# Substitutions in a Minibinder Against a WbqC Family Protein

The target is a WbqC family protein, and the binder is a 77-residue minibinder.

Target sequence: MTAASPPRTAVIMQPTYLPYLGYFQLMAAASVFVFLDDVQFARRSWQSRNRILTAQGELMLTVPVKKHDRDTPIHAIQIDDSQPWRDKHLAAIRHAYGKRPFFAEGWAFISEQLARERDGGLADLTCGLTQAAAAQLGITPDFVRASDLKAPGARSEHLLAVCRAVEAQAYVSPMGSADYMEEDGVFQAADFPARFQPFRLVEYPQGRDPFTPYMGFVDALMNVGWDGMRALVAP

Starting binder, the first incumbent: KELTLEELKEFLSENFSFFKDFFEENEEFEEELLEAFKNKDKKKFIKLLSEYMLDEDFFYDEYVYLFEKLRDYFFGR

Predicted complex (target, then binder):
């Protein structure tokens, strides 16, 4: 028996503002990474907000969005640029991390990314920023927006349809999805390989004690730089 | 402690970043969520958040962290 080429593996995650390291660990397992932007936006979710760590503790940074109908999908959400949120986020990041070992490196990235002109869509910002961070980490799957796929279904049926639309042979999911996917039985019935990947938490020199996990990736970037982050997200 | 539901919502909004601008007048979900927390029912707390956020459990680890942080603050001294 000879070794076959690795299967084309899909990872599917909702677009997230400044995602934590586990997002990138999952992305590193992907041949194709799908931004699940065709599902309903949830204003209070990580889709538009995430945390940094200050001397006063965790601080939530929220990208403001324009008024929208309850069932509006993520890909249709527009940023409310009438608010000075870019300046506020950058000021908060500078205050939180200005004395950290890799501030210059981290600042160069985040200030450029938030200043970059894009279409006014929330998903354009979050997907673009996340892809730029992935490039710095050497994580280079095919990137796809689910909104470009017209995949049908809900829950596990939708995930399987997305996997098929991107011609994946296997699926890797966060561990937290295991119960509902096993209850749905959709992947099993289709005989479609799926596995679940836990987040591998590794503490890094955060400059605070005790260590605070699950911060947006900027926290790690400012404390250990891109080289240090590659070690934290590598298999 | 003997906080009313509204006093608990206000306290969480002021002291935990996750709950900043979180509570929106959906009293049934918010009551169920906070009751699950009061009962120390981690599994139900996470399920309620994932269902309401429509995120299909993609963010399970963050909700575990949130629950444990709240539990340690209120009960784990």
């Amino acid at each position: 028996m000879t070794a076959a080429s690795p299967p084309r593996t899909a990872v599917i995650m909702q677009p997230t503002y400044l995602p934590y390291l586990g997002y990138f660990q999952l992305m590193a397992a992907a041949s194709v990474f799908v931004f699940l932007d065709d599902v309903q936006f949830a204003r209070r979710s990580w889709q538009s907000r995430n945390r940094i760590l200050t001397a006063q503790g965790e601080l939530m940074l929220t990208v403001p969005v324009k008024k929208h109908d309850r069932d509006t999908p993520i890909h249709a959400i527009q940023i409310d640029d009438s608010q000075p949120w870019r300046d506020k986020h950058l000021a908060a990041i500078r205050h939180a991390y200005g004395k950290r070992p890799f501030f210059a490196e981290g600042w160069a990235f985040i200030s450029e990314q938030l200043a970059r002109e894009r279409d006014g869509g929330l998903a354009d910002l979050t997907c673009g920023l996340t892809q730029a961070a992935a490039a710095q980490l050497g994580i280079t799957p095919d990137f796809v927006r689910a909104s470009d796929l017209k995949a049908p279904g809900a829950r596990s049926e939708h995930l399987l349809a997305v996997c098929r639309a991107v011609e994946a042979q296997a699926y890797v999911s966060p561990m937290g999805s295991a119960d509902y996917m096993e209850e749905d039985g959709v992947f099993q019935a289709a005989d479609f390989p799926a596995r679940f990947q836990p987040f591998r938490l590794v503490e890094y020199p955060q400059g605070r004690d005790p260590f605070t996990p699950y911060m947006g990736f900027v926290d790690a970037l400012m404390n250990v730089g891109w080289d240090g982050m590659r070690a934290l997200v590598a298999p | 402690k003997e906080l009313t539901l509204e006093e608990l919502k206000e306290f969480l909004s002021e002291n935990f970043s996750f709950f900043k601008d979180f509570f929106e007048e959906n009293e049934e979900f918010e009551e169920e969520l906070l009751e699950a927390f009061k009962n120390k029912d981690k599994k139900k707390f996470i399920k309620l958040l994932s269902e309401y956020m429509l995120d299909e459990d993609f963010f399970y680890d963050e909700y575990v962290y949130l629950f444990e942080k709240l539990r340690d603050y209120f009960f784990g001294r």

Nothing here has been measured in a laboratory: the structures are computed, and each effect is called from the interface score of a structure prediction model.

## 1. Glu30Ile

Glu30 sits on the binder's helix 2 and makes no steady contact with the target. The substitution replaces its charge with a greasy, branched side chain. It is predicted to be highly damaging, and the incumbent stays. The model no longer places the binder reliably, and the original contacts do not explain why.

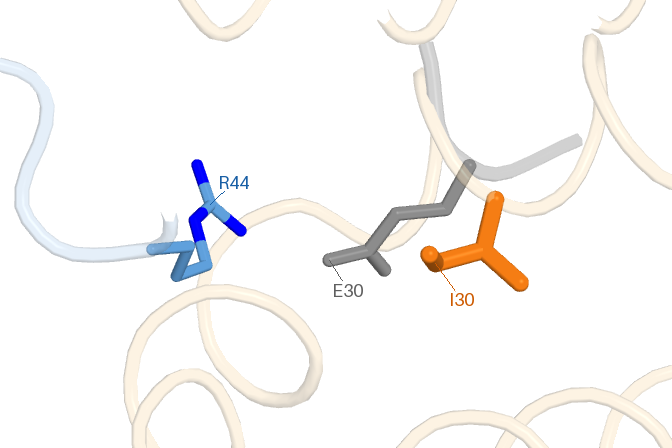
Glu30Ile laid onto the earlier design's pose, with the old side chain gray, the new one orange and the target's Arg44 blue. Dashes in these pictures mark polar contacts in a single prediction; the description keeps to bonds found in a majority of the models.

## 2. Ser17Asp + Lys20Ile

Both residues lie in a binder loop. Ser17 hydrogen-bonds to and packs against the target's Glu58, while Lys20 offers a backbone hydrogen bond to the target's Arg49. The predicted effect of the pair is negative, so the incumbent is kept. No trustworthy placement emerges. Asp17 would bring negative charge towards Glu58, a likely source of repulsion, but the two substitutions are not separated.

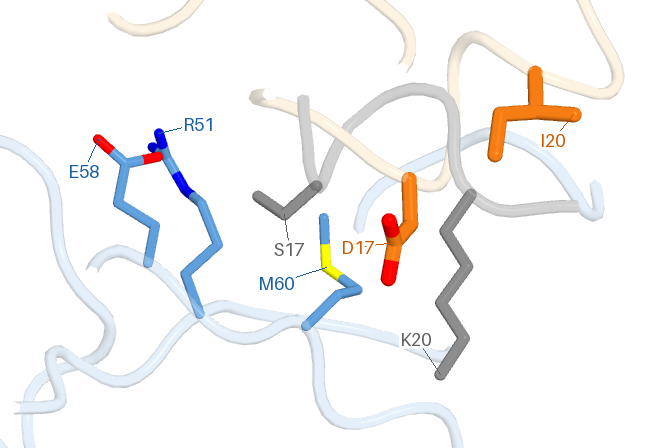
Ser17Asp and Lys20Ile, with the target's Arg51, Glu58 and Met60.

## 3. Glu24Arg + Leu54Val

Glu24, in a loop, forms salt bridges with the target's Arg43 and Arg44. Leu54, in another loop, packs on the target's Gln40 and makes a backbone hydrogen bond to Gln14. Together the substitutions are expected to reduce affinity strongly, and the incumbent remains. The interface is no longer modelled with confidence. Arg24 would place positive charge near two target arginines, which may contribute; the share due to Val54 is unknown.

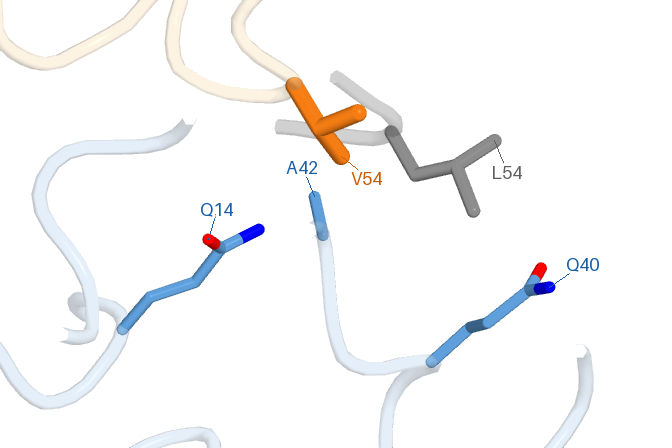
Leu54Val, with the target's Gln14, Gln40 and Ala42.

## 4. Glu56Gly

Glu56 lies in the loop before helix 4. Its side chain reaches the target's Tyr180, and its backbone hydrogen-bonds to Ser177. Removing the side chain is predicted to be neutral, and the incumbent is retained. Gly56 keeps the backbone bond to Ser177 but loses Tyr180, which suggests that the Tyr180 contact contributes little.

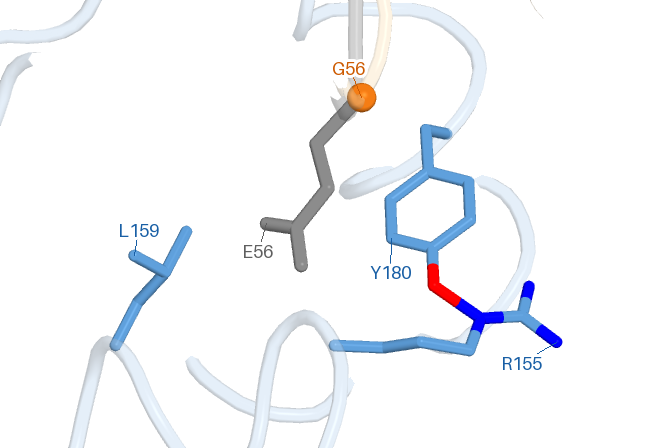
Glu56Gly, with the target's Arg155, Leu159 and Tyr180.

## 5. Phe59Met + Glu62Ile

These residues share the binder's helix 4. Phe59 packs on the target's Trp46; Glu62 lies against Tyr20, Trp46 and Tyr214. The double substitution is predicted to be severely deleterious, leaving the incumbent in place. The model finds no dependable arrangement. Losing the aromatic ring at position 59 may matter, though this variant cannot separate it from the change at 62.

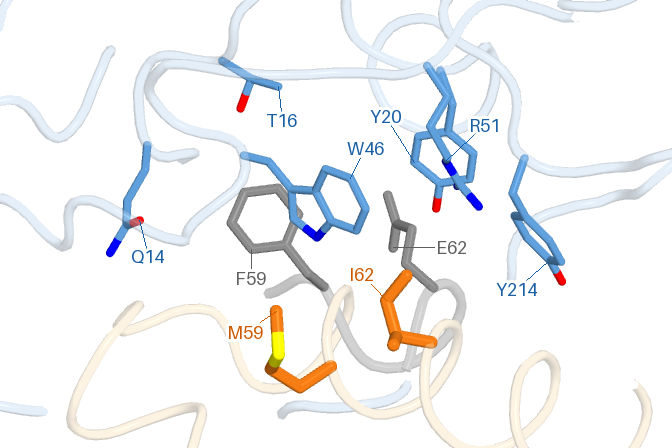
Phe59Met and Glu62Ile laid onto the earlier design's pose, with the target's Gln14, Thr16, Tyr20, Trp46, Arg51 and Tyr214.

## 6. Glu56Gly + Asp57Gly

Glu56Gly returns, now joined by a substitution at its loop neighbour. Asp57 makes only slight contact with the target's Gly176, Ser177 and Tyr180. The pair is predicted to be beneficial and becomes the incumbent. Gly56 again keeps its backbone bond to Ser177, and Gly57 lightly touches Pro174, Gly176 and Ser177. Since Glu56Gly alone is neutral, the gain appears to depend on Gly57, but these small contact changes do not explain it.

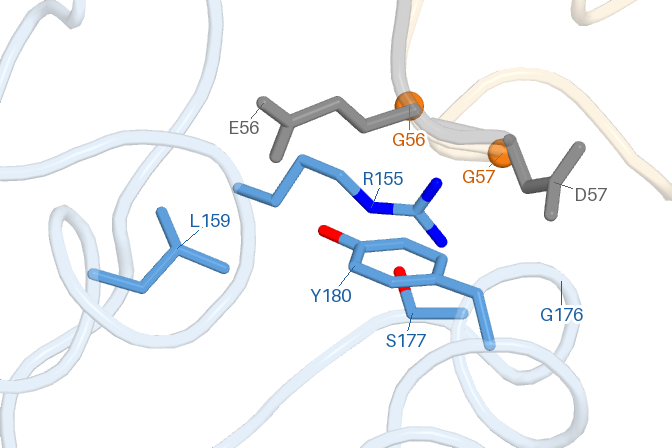
Glu56Gly and Asp57Gly, with the target's Arg155, Leu159, Gly176, Ser177 and Tyr180.

## 7. Tyr65Phe

Tyr65, on helix 4, packs on the target's Pro213 and Tyr214. Phenylalanine keeps the ring and drops only the hydroxyl. This is predicted to be very harmful, and the incumbent stands. Confidence in the placement is lost. The hydroxyl therefore seems important, although no hydrogen bond to the target is seen beforehand to explain why.

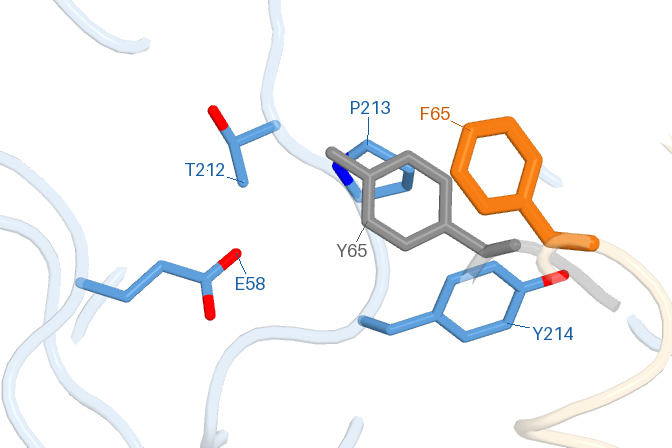
Tyr65Phe, with the target's Glu58, Thr212, Pro213 and Tyr214.

## 8. Glu62Trp

In the incumbent, Glu62 packs on the target's Trp46 and Tyr214 and forms a salt bridge with Arg51. Tryptophan gives up the charge for a broad aromatic surface. The predicted effect is positive, and Trp62 is carried forward. It packs on Trp46, Arg51 and Tyr214. Elsewhere, Ser17 and Phe18 reach the target's Met60, while Lys69 loses a salt bridge with Glu58. Aromatic packing probably compensates for the lost charge pairing.

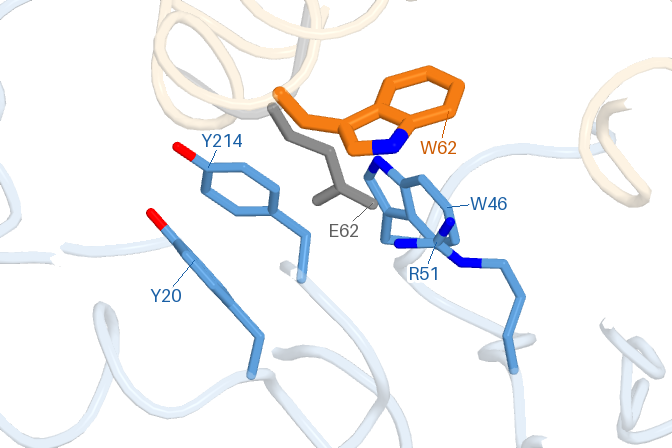
Glu62Trp, with the target's Tyr20, Trp46, Arg51 and Tyr214.

## 9. Phe18Ile + Leu54Met + Phe58Glu

Phe18, in a loop, packs on the target's Trp46 and Met60. Leu54 packs on Gln40 and keeps its backbone bond to Gln14. Phe58, on helix 4, packs on Met13. The triple substitution is expected to enhance affinity, and all three changes enter the incumbent. Ile18 preserves its predecessor's contacts, and Met54 adds Ala42. Glu58 touches Met13, Gln14 and Pro174, and its side chain hydrogen-bonds to the backbone of Gln14. That new polar contact is a plausible contributor, but the gain belongs to the set.

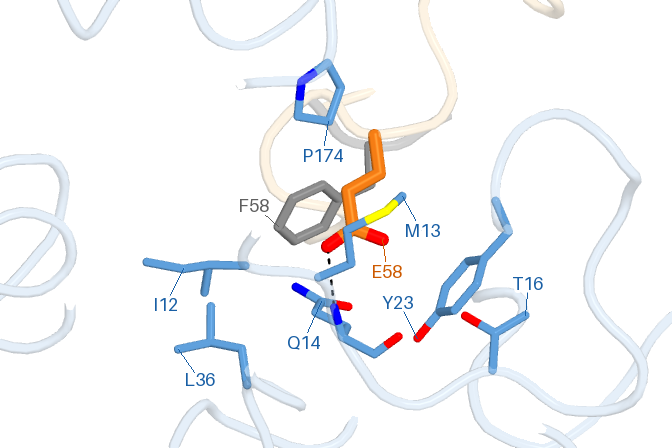
Phe58Glu, with the target's Ile12, Met13, Gln14, Thr16, Tyr23, Leu36 and Pro174.

## 10. Phe16Trp + Glu58Phe

Phe16 lies in a loop and only grazes the target's Glu58. The binder's own Glu58 holds the backbone of Gln14 through its side chain. Combined, the substitutions are predicted to be profoundly damaging; the incumbent is unchanged. No credible pose is obtained. Phe58 cannot replace the side-chain hydrogen bond, a possible factor alongside the added bulk at 16.

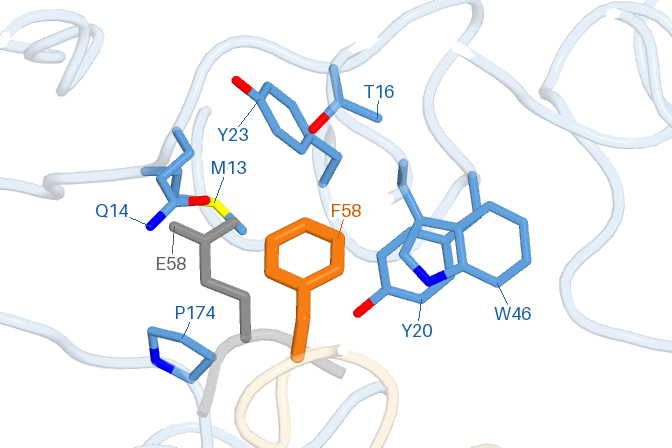
Glu58Phe, with the target's Met13, Gln14, Thr16, Tyr20, Tyr23, Trp46 and Pro174.

## 11. Asp55Arg + Glu58Pro

Asp55, in the loop, has slight contact with the target's Gln14, to which the binder's Glu58 is hydrogen-bonded. The predicted effect is strongly negative, and the incumbent holds. Arg55 still just touches Gln14. Pro58 packs on Met13, Tyr20 and Tyr23 and gains a backbone bond to Tyr20, but the side-chain bond to Gln14 disappears. Tyr52 also loses its contacts with the target's Arg44. Losing Glu58's polar group may contribute.

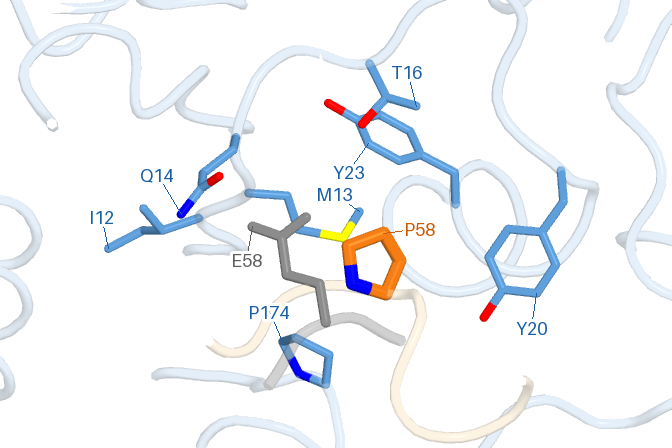
Glu58Pro, with the target's Ile12, Met13, Gln14, Thr16, Tyr20, Tyr23 and Pro174.

## 12. Met54Glu + Gly56Phe + Phe59Trp

Met54 packs on the target's Gln40 and Ala42, Gly56 makes only light contact, and Phe59 packs on Tyr20 and Trp46. Making all three substitutions is predicted to be deleterious, so the incumbent persists. Glu54 loses Gln40, Phe56 reaches Leu36 and Val39, and Trp59 retains both aromatic partners. Neighbouring Gly57 loses its backbone bond to the target's Gly176; the bulk of Phe56 may be responsible.

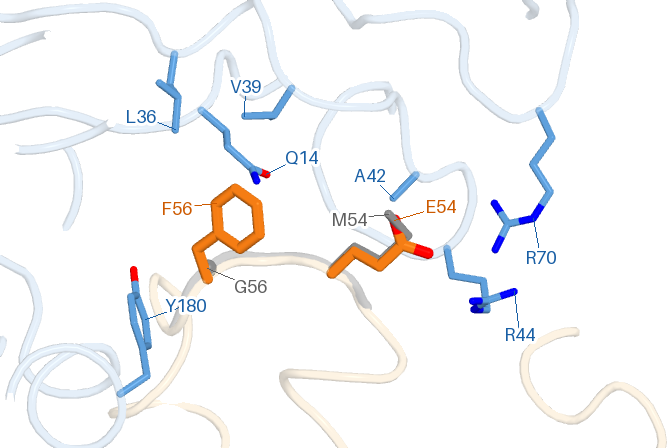
Met54Glu and Gly56Phe, with the target's Gln14, Leu36, Val39, Ala42, Arg44, Arg70 and Tyr180.

## 13. Phe16Arg + Phe59Asn + Asp61Val

Phe16 grazes the target's Glu58, and Phe59 packs on Tyr20 and Trp46. Asp61, also on helix 4, packs on Phe199 and Tyr214 and hydrogen-bonds through its side chain to the backbone of Phe199. The combination is predicted to be extremely harmful, and the incumbent survives. The model offers no reliable interface. Val61 cannot make that side-chain hydrogen bond, one likely loss among three changes.

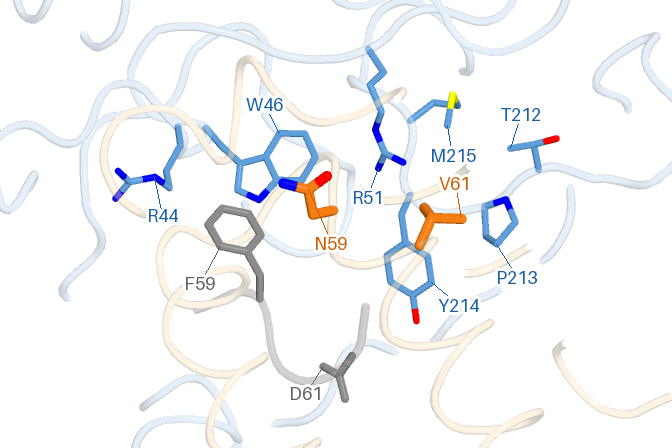
Phe59Asn and Asp61Val laid onto the earlier design's pose, with the target's Arg44, Trp46, Arg51, Thr212, Pro213, Tyr214 and Met215.

## 14. Ser17Trp + Glu58Trp

Ser17 hydrogen-bonds to the target's Glu58 and also packs on Met60; the binder's Glu58 bonds to the backbone of Gln14. Two tryptophans here are expected to reduce affinity greatly, and the incumbent stays. Trp17 still packs on and bonds to Glu58 but loses Met60. Trp58 gains packing on Tyr20 and Tyr23 without the bond to Gln14. Extra aromatic surface evidently does not compensate in this pair.

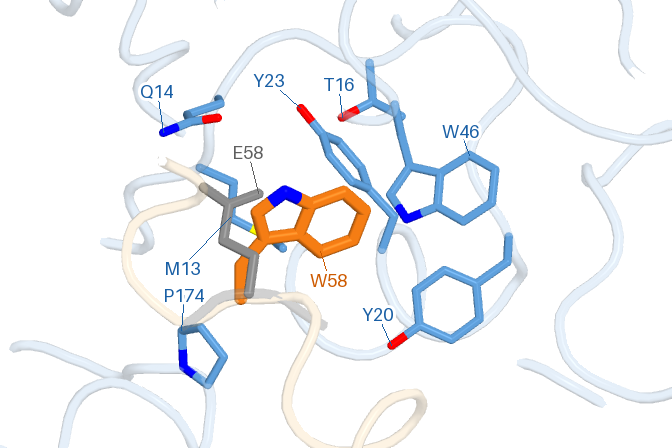
Glu58Trp, with the target's Met13, Gln14, Thr16, Tyr20, Tyr23, Trp46 and Pro174.

## 15. Ile18Asp + Met54Tyr

Ile18 packs on the target's Trp46 and Met60, and Met54 on Gln40 and Ala42. The predicted effect of the pair is heavily negative, and the incumbent is kept. Tyr54 preserves its predecessor's contacts. Asp18 gains a hydrogen bond to Trp46 and a salt bridge with Arg51, but loses its packing on Trp46 and sits near the like-charged Glu58. A charge in this greasy contact is probably unfavourable.

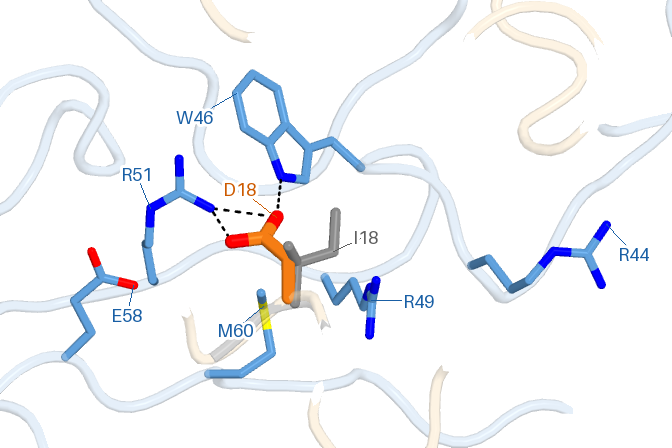
Ile18Asp, with the target's Arg44, Trp46, Arg49, Arg51, Glu58 and Met60.

## 16. Tyr60Phe

Tyr60, on helix 4, packs on the target's Met175 and Gly176. Removing its hydroxyl is predicted to be tolerated, with no meaningful change, and the incumbent keeps Tyr60. Phe60 makes the same contacts, suggesting that the ring matters more here than the hydroxyl.

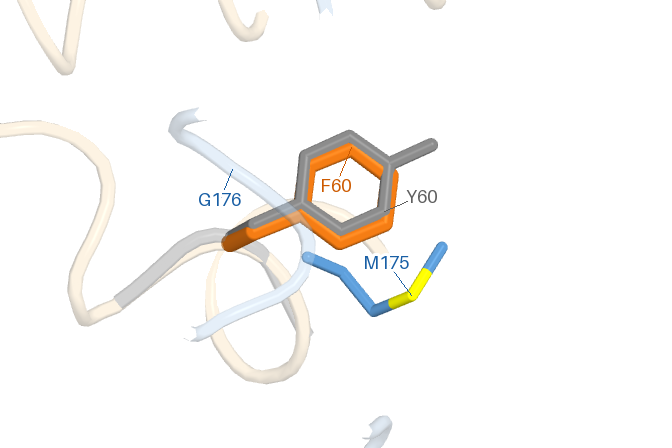
Tyr60Phe, with the target's Met175 and Gly176.

## 17. Phe59His + Asp61Glu

Phe59 packs on the target's Tyr20 and Trp46; Asp61 packs on Phe199 and Tyr214 and bonds to the backbone of Phe199. The pair is predicted to be advantageous and joins the incumbent. His59 keeps both aromatic partners. Glu61 retains the hydrogen bond and adds Pro198, as its longer side chain might allow. The two contributions remain unseparated.

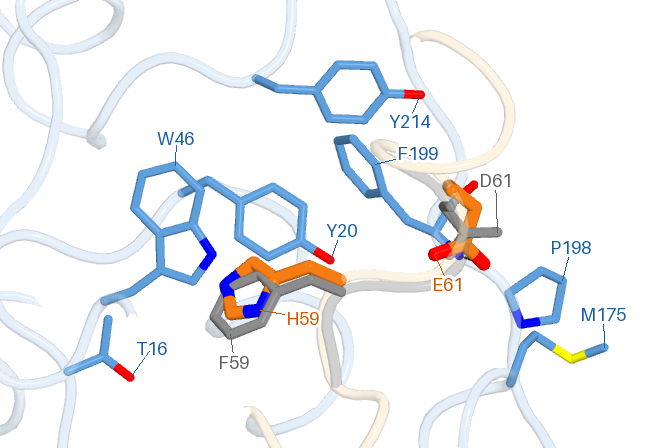
Phe59His and Asp61Glu, with the target's Thr16, Tyr20, Trp46, Met175, Pro198, Phe199 and Tyr214.

## 18. Phe22Asn + Asp55Gln

Phe22, in a loop, packs on the target's Arg44, while Asp55 lightly touches Gln14 and Ser45. Together the substitutions are predicted to be detrimental, and the incumbent is not replaced. Gln55 gains packing on Trp46 and hydrogen bonds to Thr16 and the backbone of Trp46. Asn22 barely meets Arg44 and Arg49. The lost aromatic surface at 22 may outweigh the new polar contacts.

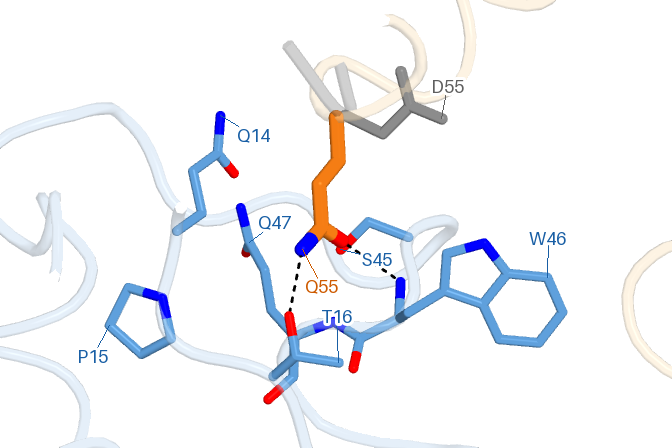
Asp55Gln, with the target's Gln14, Pro15, Thr16, Ser45, Trp46 and Gln47.

## Final design and what the target favors

The incumbent from variant 17 is the overall best, with a large predicted improvement over the start. It carries Ile18, Met54, Gly56, Gly57, Glu58, His59, Glu61 and Trp62.

Final binder: KELTLEELKEFLSENFSIFKDFFEENEEFEEELLEAFKNKDKKKFIKLLSEYMMDGGEHYEWYVYLFEKLRDYFFGR

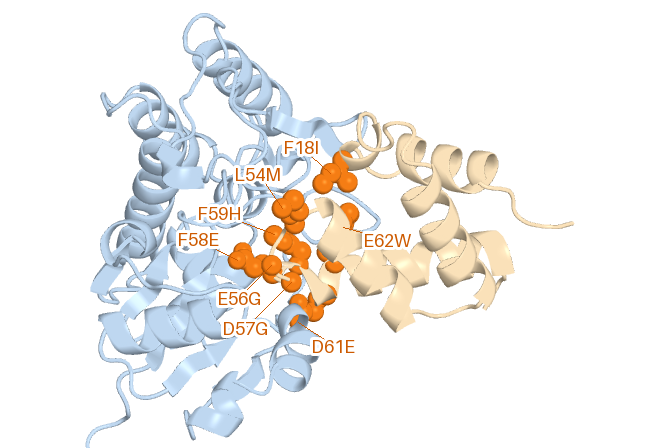
The whole final complex, with the target pale blue, the binder pale orange and the side chains that differ from the start as orange spheres.

The predictions favor a helix 4 that meets the target's aromatic patch with rings: Trp62 against Trp46 and Tyr214, His59 against Tyr20 and Trp46, and Tyr65 against Pro213 and Tyr214. Tyr65 should keep its hydroxyl; Tyr60 can lose its own. Acidic side chains suit positions 58 and 61, where they bond to the backbones of Gln14 and Phe199.

In the loops, the predictions favor a greasy residue at 18, small Ser17 beside the target's Glu58, Phe22 and acidic Glu24 near Arg44, and glycines at 56 and 57. Met54 belongs to a favorable set, but its own effect is unresolved.

They advise against Glu30Ile, even away from the interface. Less certainly, because the evidence comes from combinations, they discourage positive charge at 24, negative charge at 17 or 18, bulk at 56, and replacing Glu58 with phenylalanine, proline or tryptophan. New contacts alone are no guarantee of a better predicted interface.